The target is the DUF2799 domain-containing protein from Symbiopectobacterium.

Target sequence: MRFGYVLCLTLVLASCQISQTPSPERSHSLWYNMGLNDAMTGNVVKDNDALVEWSGDTAIDRSHYLRGYQDGQATLCHATQLEEWGKAGKDFPASCDGTENAEQLRQIWQKHAAQNY

Starting minibinder: QNSAEQQEWYDSVERYLERVREAKAAAEASGGGGAAAAVAALEEEERLSLFELRTLRARMRRVRRQQ

In silico complex, binder last:
């Protein structure tokens, strides 16, 4: 009877499966790009209900949404960008309110928004 | 969204973060061939949950000023 050897081999195979996830990236990039777009356009972060309403699907991927939102915040929320937003007459982006430099960025934005009056 | 709904959202993320930290501790204790990958995934969930909490705190502070 050789069933004991088979059990040992199956444990090894299960470990190999955990290390590889090539297929999900297509659906993950959709959720990532939505988060990126929300942050880059200055929108507040969506909760789960808002994600369901937006997508029309209860199977949301909040983790990839948040990865995209975080990257969009890191891209937008810099002094140069907020200067350009102020000059353009845009409102202060809500997505930058959660940054460590939010007060400094708001002052930069306001200085250049005031110069357009 | 009112301040009670925003607080409930914040509290639910804190509860989720606690579960992530418990799952991470269990994955570390288990060892085995997949433990490092499981821990790395849970560390990413922890990082994202902490980011969400910071974002929610800033939003709740802003809403209070507008009221």
């Amino acid at each position: 009877m050789r069933f004991g050897y088979v059990l040992c081999l199956t444990l090894v195979l299960a470990s190999c499966q955990i290390s590889q996830t090539p297929s999900p990236e297509r659906s993950h990039s959709l959720w990532y790009n939505m988060g990126l777009n929300d942050a880059m356009t200055g929108n507040v972060v969506k909760d789960n209900d808002a994600l369901v309403e937006w997508s029309g699907d209860t199977a949301i991927d909040r983790s990839h949404y948040l990865r995209g939102y975080q990257d969009g915040q890191a891209t937008l929320c810099h002094a140069t960008q907020l200067e350009e937003w102020g000059k353009a007459g845009k409102d202060f982006p809500a997505s930058c309110d959660g940054t460590e430099n939010a007060e400094q960025l708001r002052q930069i934005w306001q200085k250049h928004a005031a110069q357009n009056y | 969204q009112n301040s009670a709904e925003q607080q409930e959202w914040y509290d639910s993320v804190e509860r989720y973060l606690e579960r992530v930290r418990e799952a991470k501790a269990a994955a570390e204790a288990s060892g085995g061939g997949g433990a490092a990958a499981a821990v790395a995934a849970l560390e990413e969930e922890e990082r994202l949950s902490l980011f969400e909490l910071r974002t929610l705190r800033a939003r709740m502070r802003r809403v209070r000023r507008q009221q």

All structures and effects on binding described here are computed predictions, not measurements.

Round 1. What happens when binder phenylalanine 51, in the second helix, changes to tyrosine?

Prediction: The variant is predicted to bind worse, and the starting sequence remains the working design. Phe51 rests against Tyr69, Gln70 and Gln73 on a target helix. Tyrosine adds only a hydroxyl, which may be hard to fit or to bury there. The variant cannot be placed reliably on the target, so its own contacts are unknown.

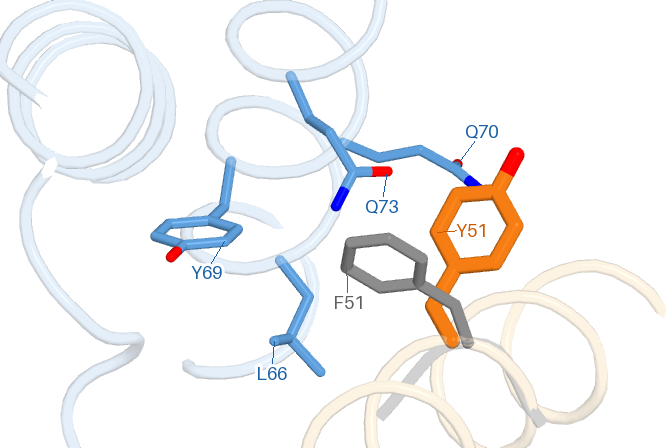
Phenylalanine 51 to tyrosine, overlaid on the earlier pose, with the old side chain gray, the new one orange and target Leu66, Tyr69, Gln70 and Gln73 blue. In every panel, a dashed line is a polar contact in that particular model; the text counts only contacts that most of the models share.

Round 2. How does the binder fare with leucine 48 to valine and phenylalanine 51 to methionine, both in the second helix?

Prediction: It comes out behind in the prediction, and neither replacement is kept. Leu48 lies against target Ser63, Leu66 and Arg67, next to the patch that Phe51 covers. No dependable binding arrangement emerges for the variant. Valine's shorter reach and methionine's lack of a flat ring could each loosen the fit, but their effects cannot be separated.

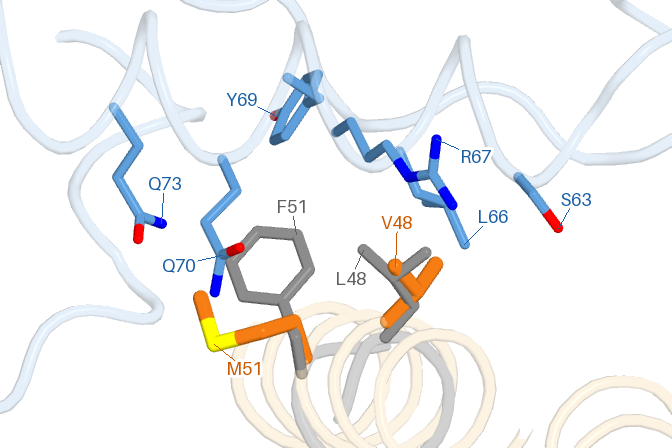
Leucine 48 to valine and phenylalanine 51 to methionine, overlaid on the earlier pose beside target Ser63, Leu66, Arg67, Tyr69, Gln70 and Gln73.

Round 3. What follows from tryptophan 9 to lysine in the binder's first helix, together with leucine 48 to aspartate?

Prediction: The pair is computed to be unfavorable and is dropped. Trp9 covers target loop residues Val45, Lys46 and Asp47, while Leu48 meets the target helix around Leu66. The variant's position is uncertain. Both replacements put a charge where a hydrophobic side chain was, and burying charge is costly, so either could be responsible.

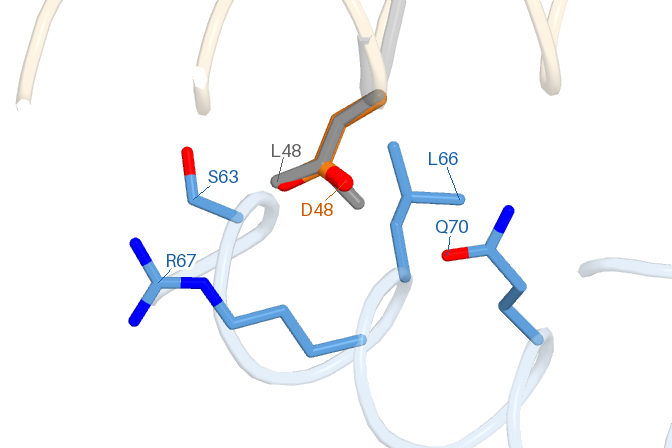
Leucine 48 to aspartate, overlaid on the earlier pose beside target Ser63, Leu66, Arg67 and Gln70.

Round 4. What is the effect of arginine 59 to tyrosine, in the binder's second helix?

Prediction: Predicted affinity is much higher, and Tyr59 enters the working design. Both side chains lean on target Val44, but an aromatic ring plausibly suits this nonpolar loop residue better than a flexible, charged chain does. Nearby, binder Arg62 gains a hydrogen bond to the backbone of target Phe92, which may also contribute.

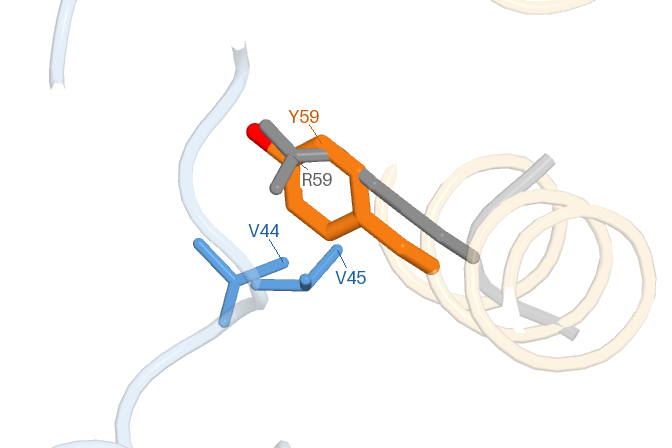
Arginine 59 to tyrosine, with target Val44 and Val45.

Round 5. What about asparagine 2 to serine, in the binder's opening loop, with arginine 61 to glutamate in its second helix?

Prediction: The pair is predicted to be neutral and is not adopted. Neither position holds a lasting contact with the target, before or after. The binder does shift: Tyr59 reaches target Ala94, and binder Arg62 settles against target Asp97. Meanwhile, binder Tyr16 and Glu52 lose target Tyr5, and binder Thr55 leaves target Val45. These gains and losses may cancel.

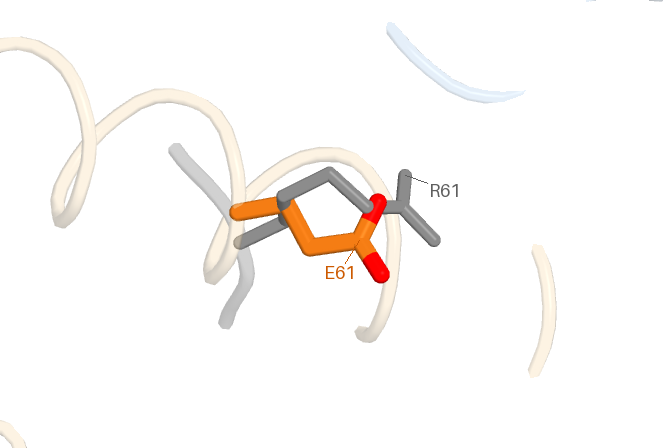
Arginine 61 to glutamate, with no target residue near enough to draw.

Round 6. What if arginine 61 to glutamate is paired with glutamate 5 to phenylalanine, in the binder's first helix?

Prediction: Predicted affinity is about the same, so the working design stands. Glu5 has no regular partner on the target, Phe5 only grazes target Asp47, and position 61 stays out of contact. Binder Arg62 is no longer close to the like charge of target Arg106, but this brings no evident net benefit.

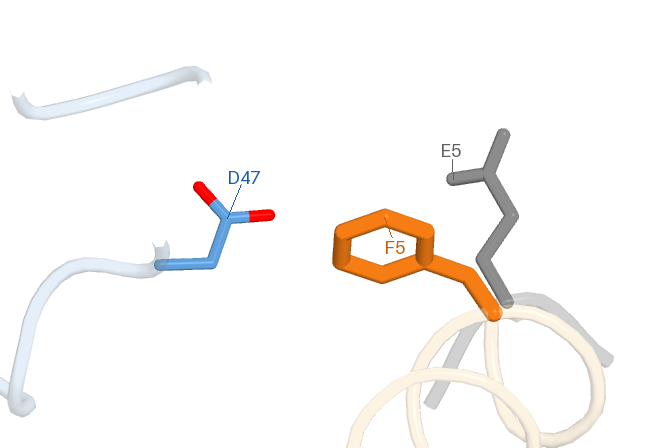
Glutamate 5 to phenylalanine, with target Asp47.

Round 7. How does binder glutamate 5 to phenylalanine do on its own?

Prediction: It is predicted to be deleterious and is set aside. Phe5 again just brushes target Asp47. The binder moves, bringing its Arg62 against target Asp97 but costing Tyr16 its contact with target Tyr5 and Glu52 its hydrogen bond to that residue. The same losses occur in the neutral round 5, so they do not fully explain the result. Comparison with round 6 suggests that Glu61 offsets the penalty.

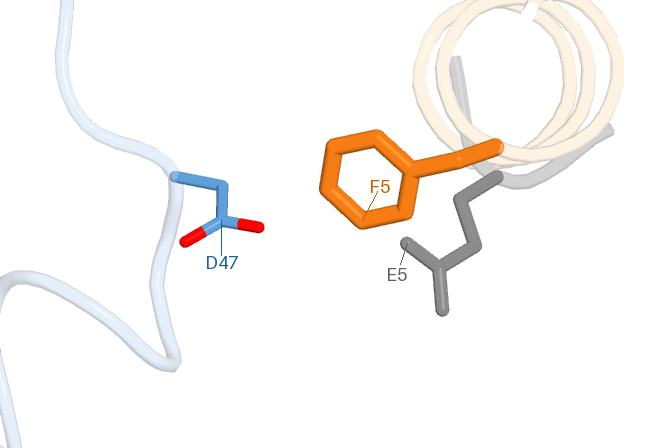
The single replacement glutamate 5 to phenylalanine, beside target Asp47.

Round 8. What does phenylalanine 51 to tryptophan do in the binder's second helix?

Prediction: The variant comes out far behind in the prediction, and Phe51 stays. With tryptophan there is no trustworthy model of the complex. Its double ring may be too bulky for the surface formed by target Tyr69, Gln70 and Gln73. Together with the tyrosine result, this suggests that the site depends on phenylalanine's size and nonpolar edge as well as its aromatic character.

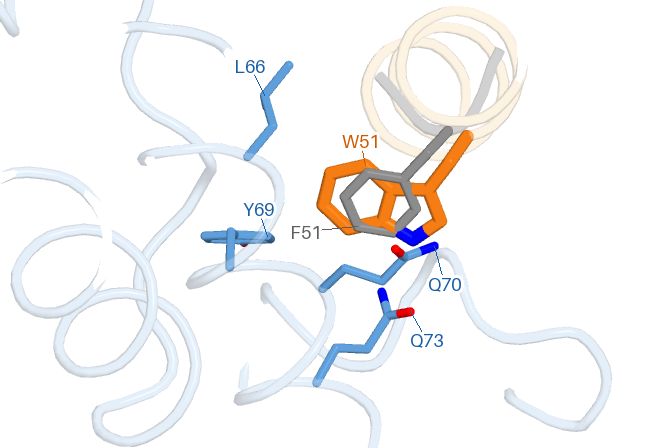
Phenylalanine 51 to tryptophan, overlaid on the earlier pose beside target Leu66, Tyr69, Gln70 and Gln73.

Round 9. What results from glutamate 5 to phenylalanine plus glutamine 6 to isoleucine, neighbors in the binder's first helix?

Prediction: This variant is predicted to bind better, and both replacements join the working design. Phe5 still makes only glancing contact with target Asp47, and neither Gln6 nor Ile6 engages the target consistently. Since Phe5 alone is unfavorable, Ile6 makes the difference in this pairing, although the contacts do not show how.

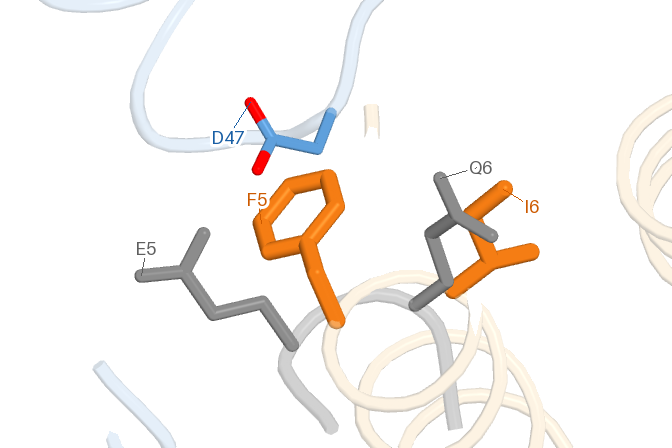
Glutamate 5 to phenylalanine and glutamine 6 to isoleucine, with target Asp47.

Round 10. How does the binder respond to arginine 62 to histidine, near the end of its second helix?

Prediction: Predicted affinity is much lower, so arginine is retained. Binder Arg62 forms a salt bridge with target Asp97, hydrogen bonds to the backbone of Phe92 and lies along Ala94, despite the positive charge of target Arg106 nearby. His62 scarcely reaches Asp97, and the binder shifts. Shorter and mostly uncharged, histidine probably cannot supply the reach or charge that this site favors.

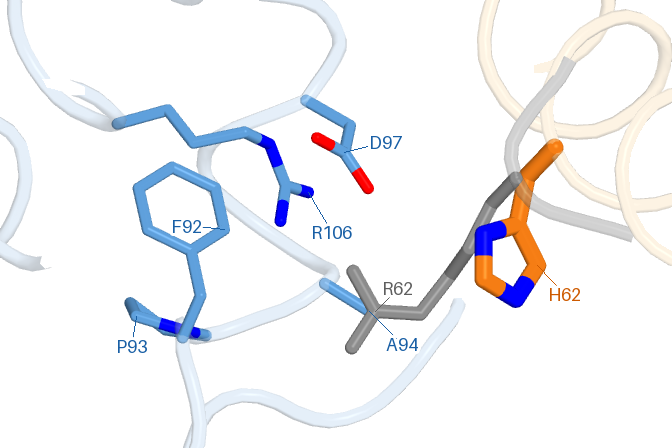
Binder arginine 62 to histidine, with target Phe92, Pro93, Ala94, Asp97 and Arg106.

Round 11. What happens with tryptophan 9 to valine and tyrosine 16 to tryptophan, both in the binder's first helix?

Prediction: The pair is computed to be strongly unfavorable and is discarded. In the working design, Trp9 covers target Val45, Lys46 and Asp47 and hydrogen bonds to target Tyr5, while Tyr16 sits against target Tyr5, Cys8 and Leu9. Where the variant would sit is unclear. Valine may leave a gap and tryptophan may crowd its neighbors, but neither is tested alone.

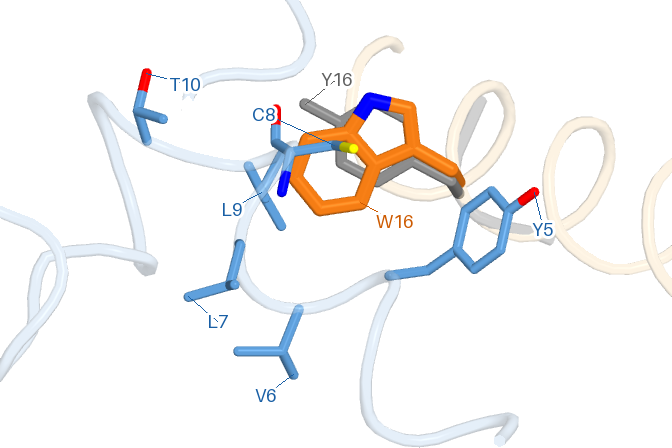
Tyrosine 16 to tryptophan, overlaid on the earlier pose beside target Tyr5 through Thr10.

Round 12. What comes of asparagine 2 to serine with serine 3 to leucine, where the binder's first helix begins?

Prediction: The variant comes out ahead in the prediction, and both replacements are carried forward. Neither position has a persistent target contact in either design, so the contacts leave the gain unexplained. Ser2 also appears in the neutral pair of round 5, but the different partner and background prevent assigning the credit to Leu3.

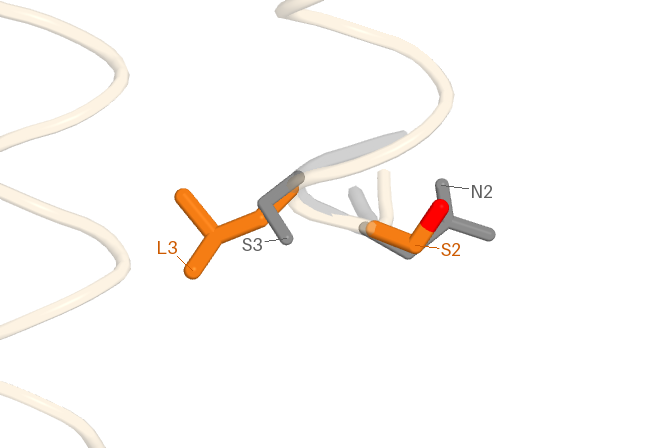
Asparagine 2 to serine and serine 3 to leucine, with no target residue close enough to show.

Round 13. What is the outcome of arginine 19 to lysine in the binder's first helix and glutamate 45 to phenylalanine in its second?

Prediction: The variant comes out level in the prediction and is not kept. Lys19 reaches target Leu11, whereas Arg19 has no stable partner. Phe45 trades glutamate's hydrogen bond to target Ser63 for packing against the same residue. Either that bond is dispensable or the new contacts make up for it.

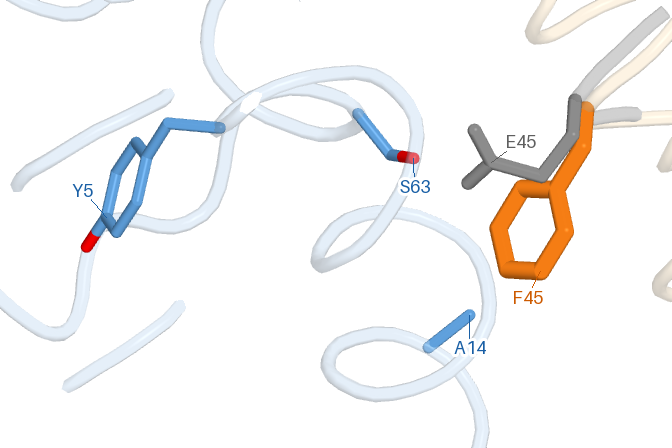
Glutamate 45 to phenylalanine, with target Tyr5, Ala14 and Ser63.

Round 14. How does serine 12 to tyrosine, in the binder's first helix, compare with the working design?

Prediction: It is predicted to bind about equally well, and Ser12 remains. Serine makes no sustained contact, while tyrosine extends to target Phe3 and Gly4. The binder repositions so that its Phe5 and Trp9 also meet target Phe3, and Phe5 rests more fully on target Asp47. Added contact therefore need not raise predicted affinity.

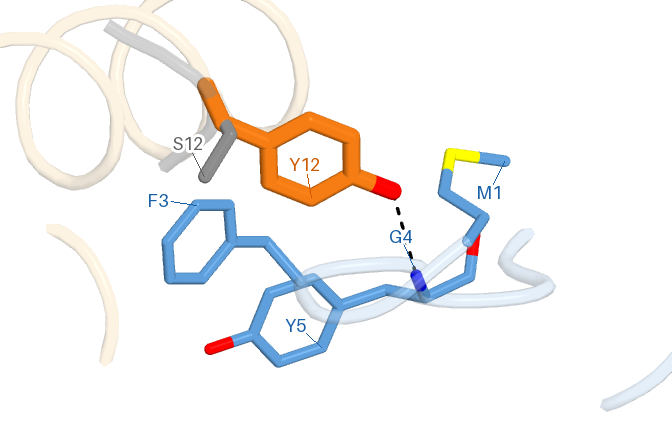
Serine 12 to tyrosine, with target Met1, Phe3, Gly4 and Tyr5.

Round 15. What do tyrosine 16 to isoleucine and arginine 62 to valine, one in each binder helix, do together?

Prediction: They are predicted to be highly deleterious, and neither is adopted. In the current working design Tyr16 has no regular target contact, and Ile16 gains none. Val62 touches target Asp97 but lacks arginine's salt bridge and its contact with target Ala94. Binder Arg65 also loses its salt bridge to Asp97. Lost charge pairing is a likely cause and agrees with round 10, though Ile16 may contribute.

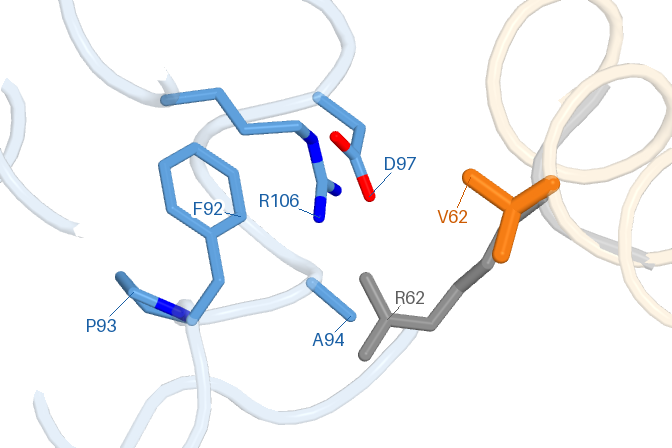
Binder arginine 62 to valine, with target Phe92, Pro93, Ala94, Asp97 and Arg106.

Round 16. What follows from tryptophan 9 to glutamine, in the binder's first helix?

Prediction: The replacement is computed to be neutral, and Trp9 stays. In place of the ring's cover over target Val45, Lys46 and Asp47, Gln9 hydrogen bonds to the Val45 backbone and lies against Asp47. As the binder shifts, its Glu52 and Leu56 take over from Thr55 at target Val45, its Tyr59 takes over from Arg62 at target Ala94, and its Arg65 loses the salt bridge to target Asp97. The new interactions appear to balance those lost.

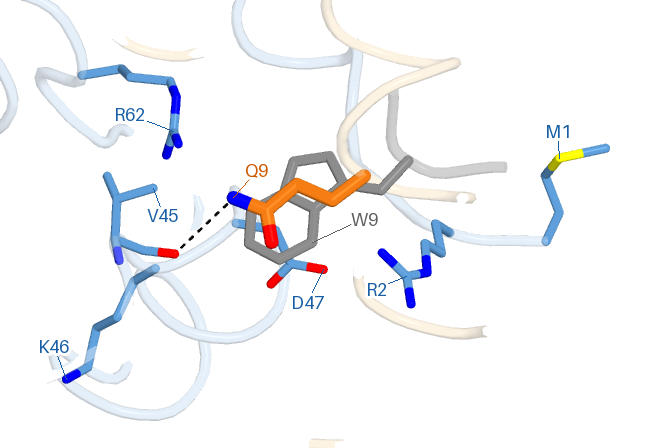
Tryptophan 9 to glutamine, with target Met1, Arg2, Val45, Lys46, Asp47 and Arg62.

The best design overall is the working design from round 12, which is predicted to bind far better than the start. It carries asparagine 2 to serine, serine 3 to leucine, glutamate 5 to phenylalanine, glutamine 6 to isoleucine and arginine 59 to tyrosine.

Final sequence: QSLAFIQEWYDSVERYLERVREAKAAAEASGGGGAAAAVAALEEEERLSLFELRTLRAYMRRVRRQQ

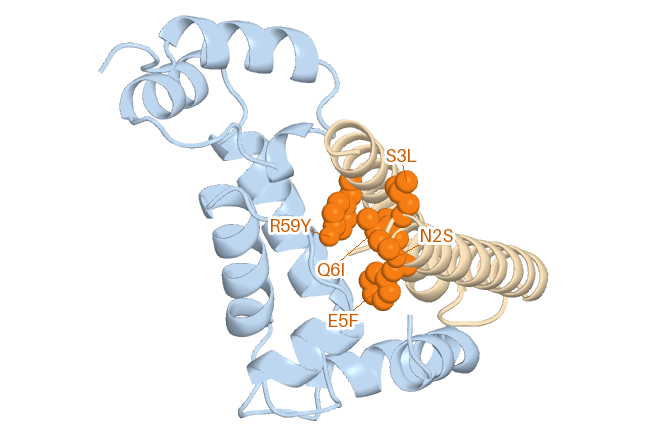
The final complex, with the target pale blue, the binder pale orange and the side chains that differ from the start as orange spheres.

Against this target, the predictions favor a binder whose second helix carries most of the interface. Binder Leu48 and Phe51 provide a nonpolar face for the target helix from Ser63 to Gln73. Around them, binder Glu44 and Glu52 form salt bridges with target Arg67 and Arg62, respectively, and binder Arg47 hydrogen bonds to target Gln70, though these polar positions are never varied. Farther along, the predictions favor tyrosine at 59 against target Val44 and a long, positive arginine at 62, which joins binder Arg65 in pairing with target Asp97.

On the first helix, position 9 can meet the target's Val45 to Asp47 loop with either a broad tryptophan ring or a hydrogen-bonding glutamine. Binder Ser2 with Leu3, and Phe5 with Ile6, are favored as pairs, for reasons the contacts do not reveal.

The predictions argue against tyrosine or tryptophan at binder position 51, giving up arginine at 62, and introducing Phe5 alone. With less certainty, because the evidence comes from paired replacements, they also disfavor valine or aspartate at 48, methionine at 51, lysine or valine at 9, and tryptophan at 16.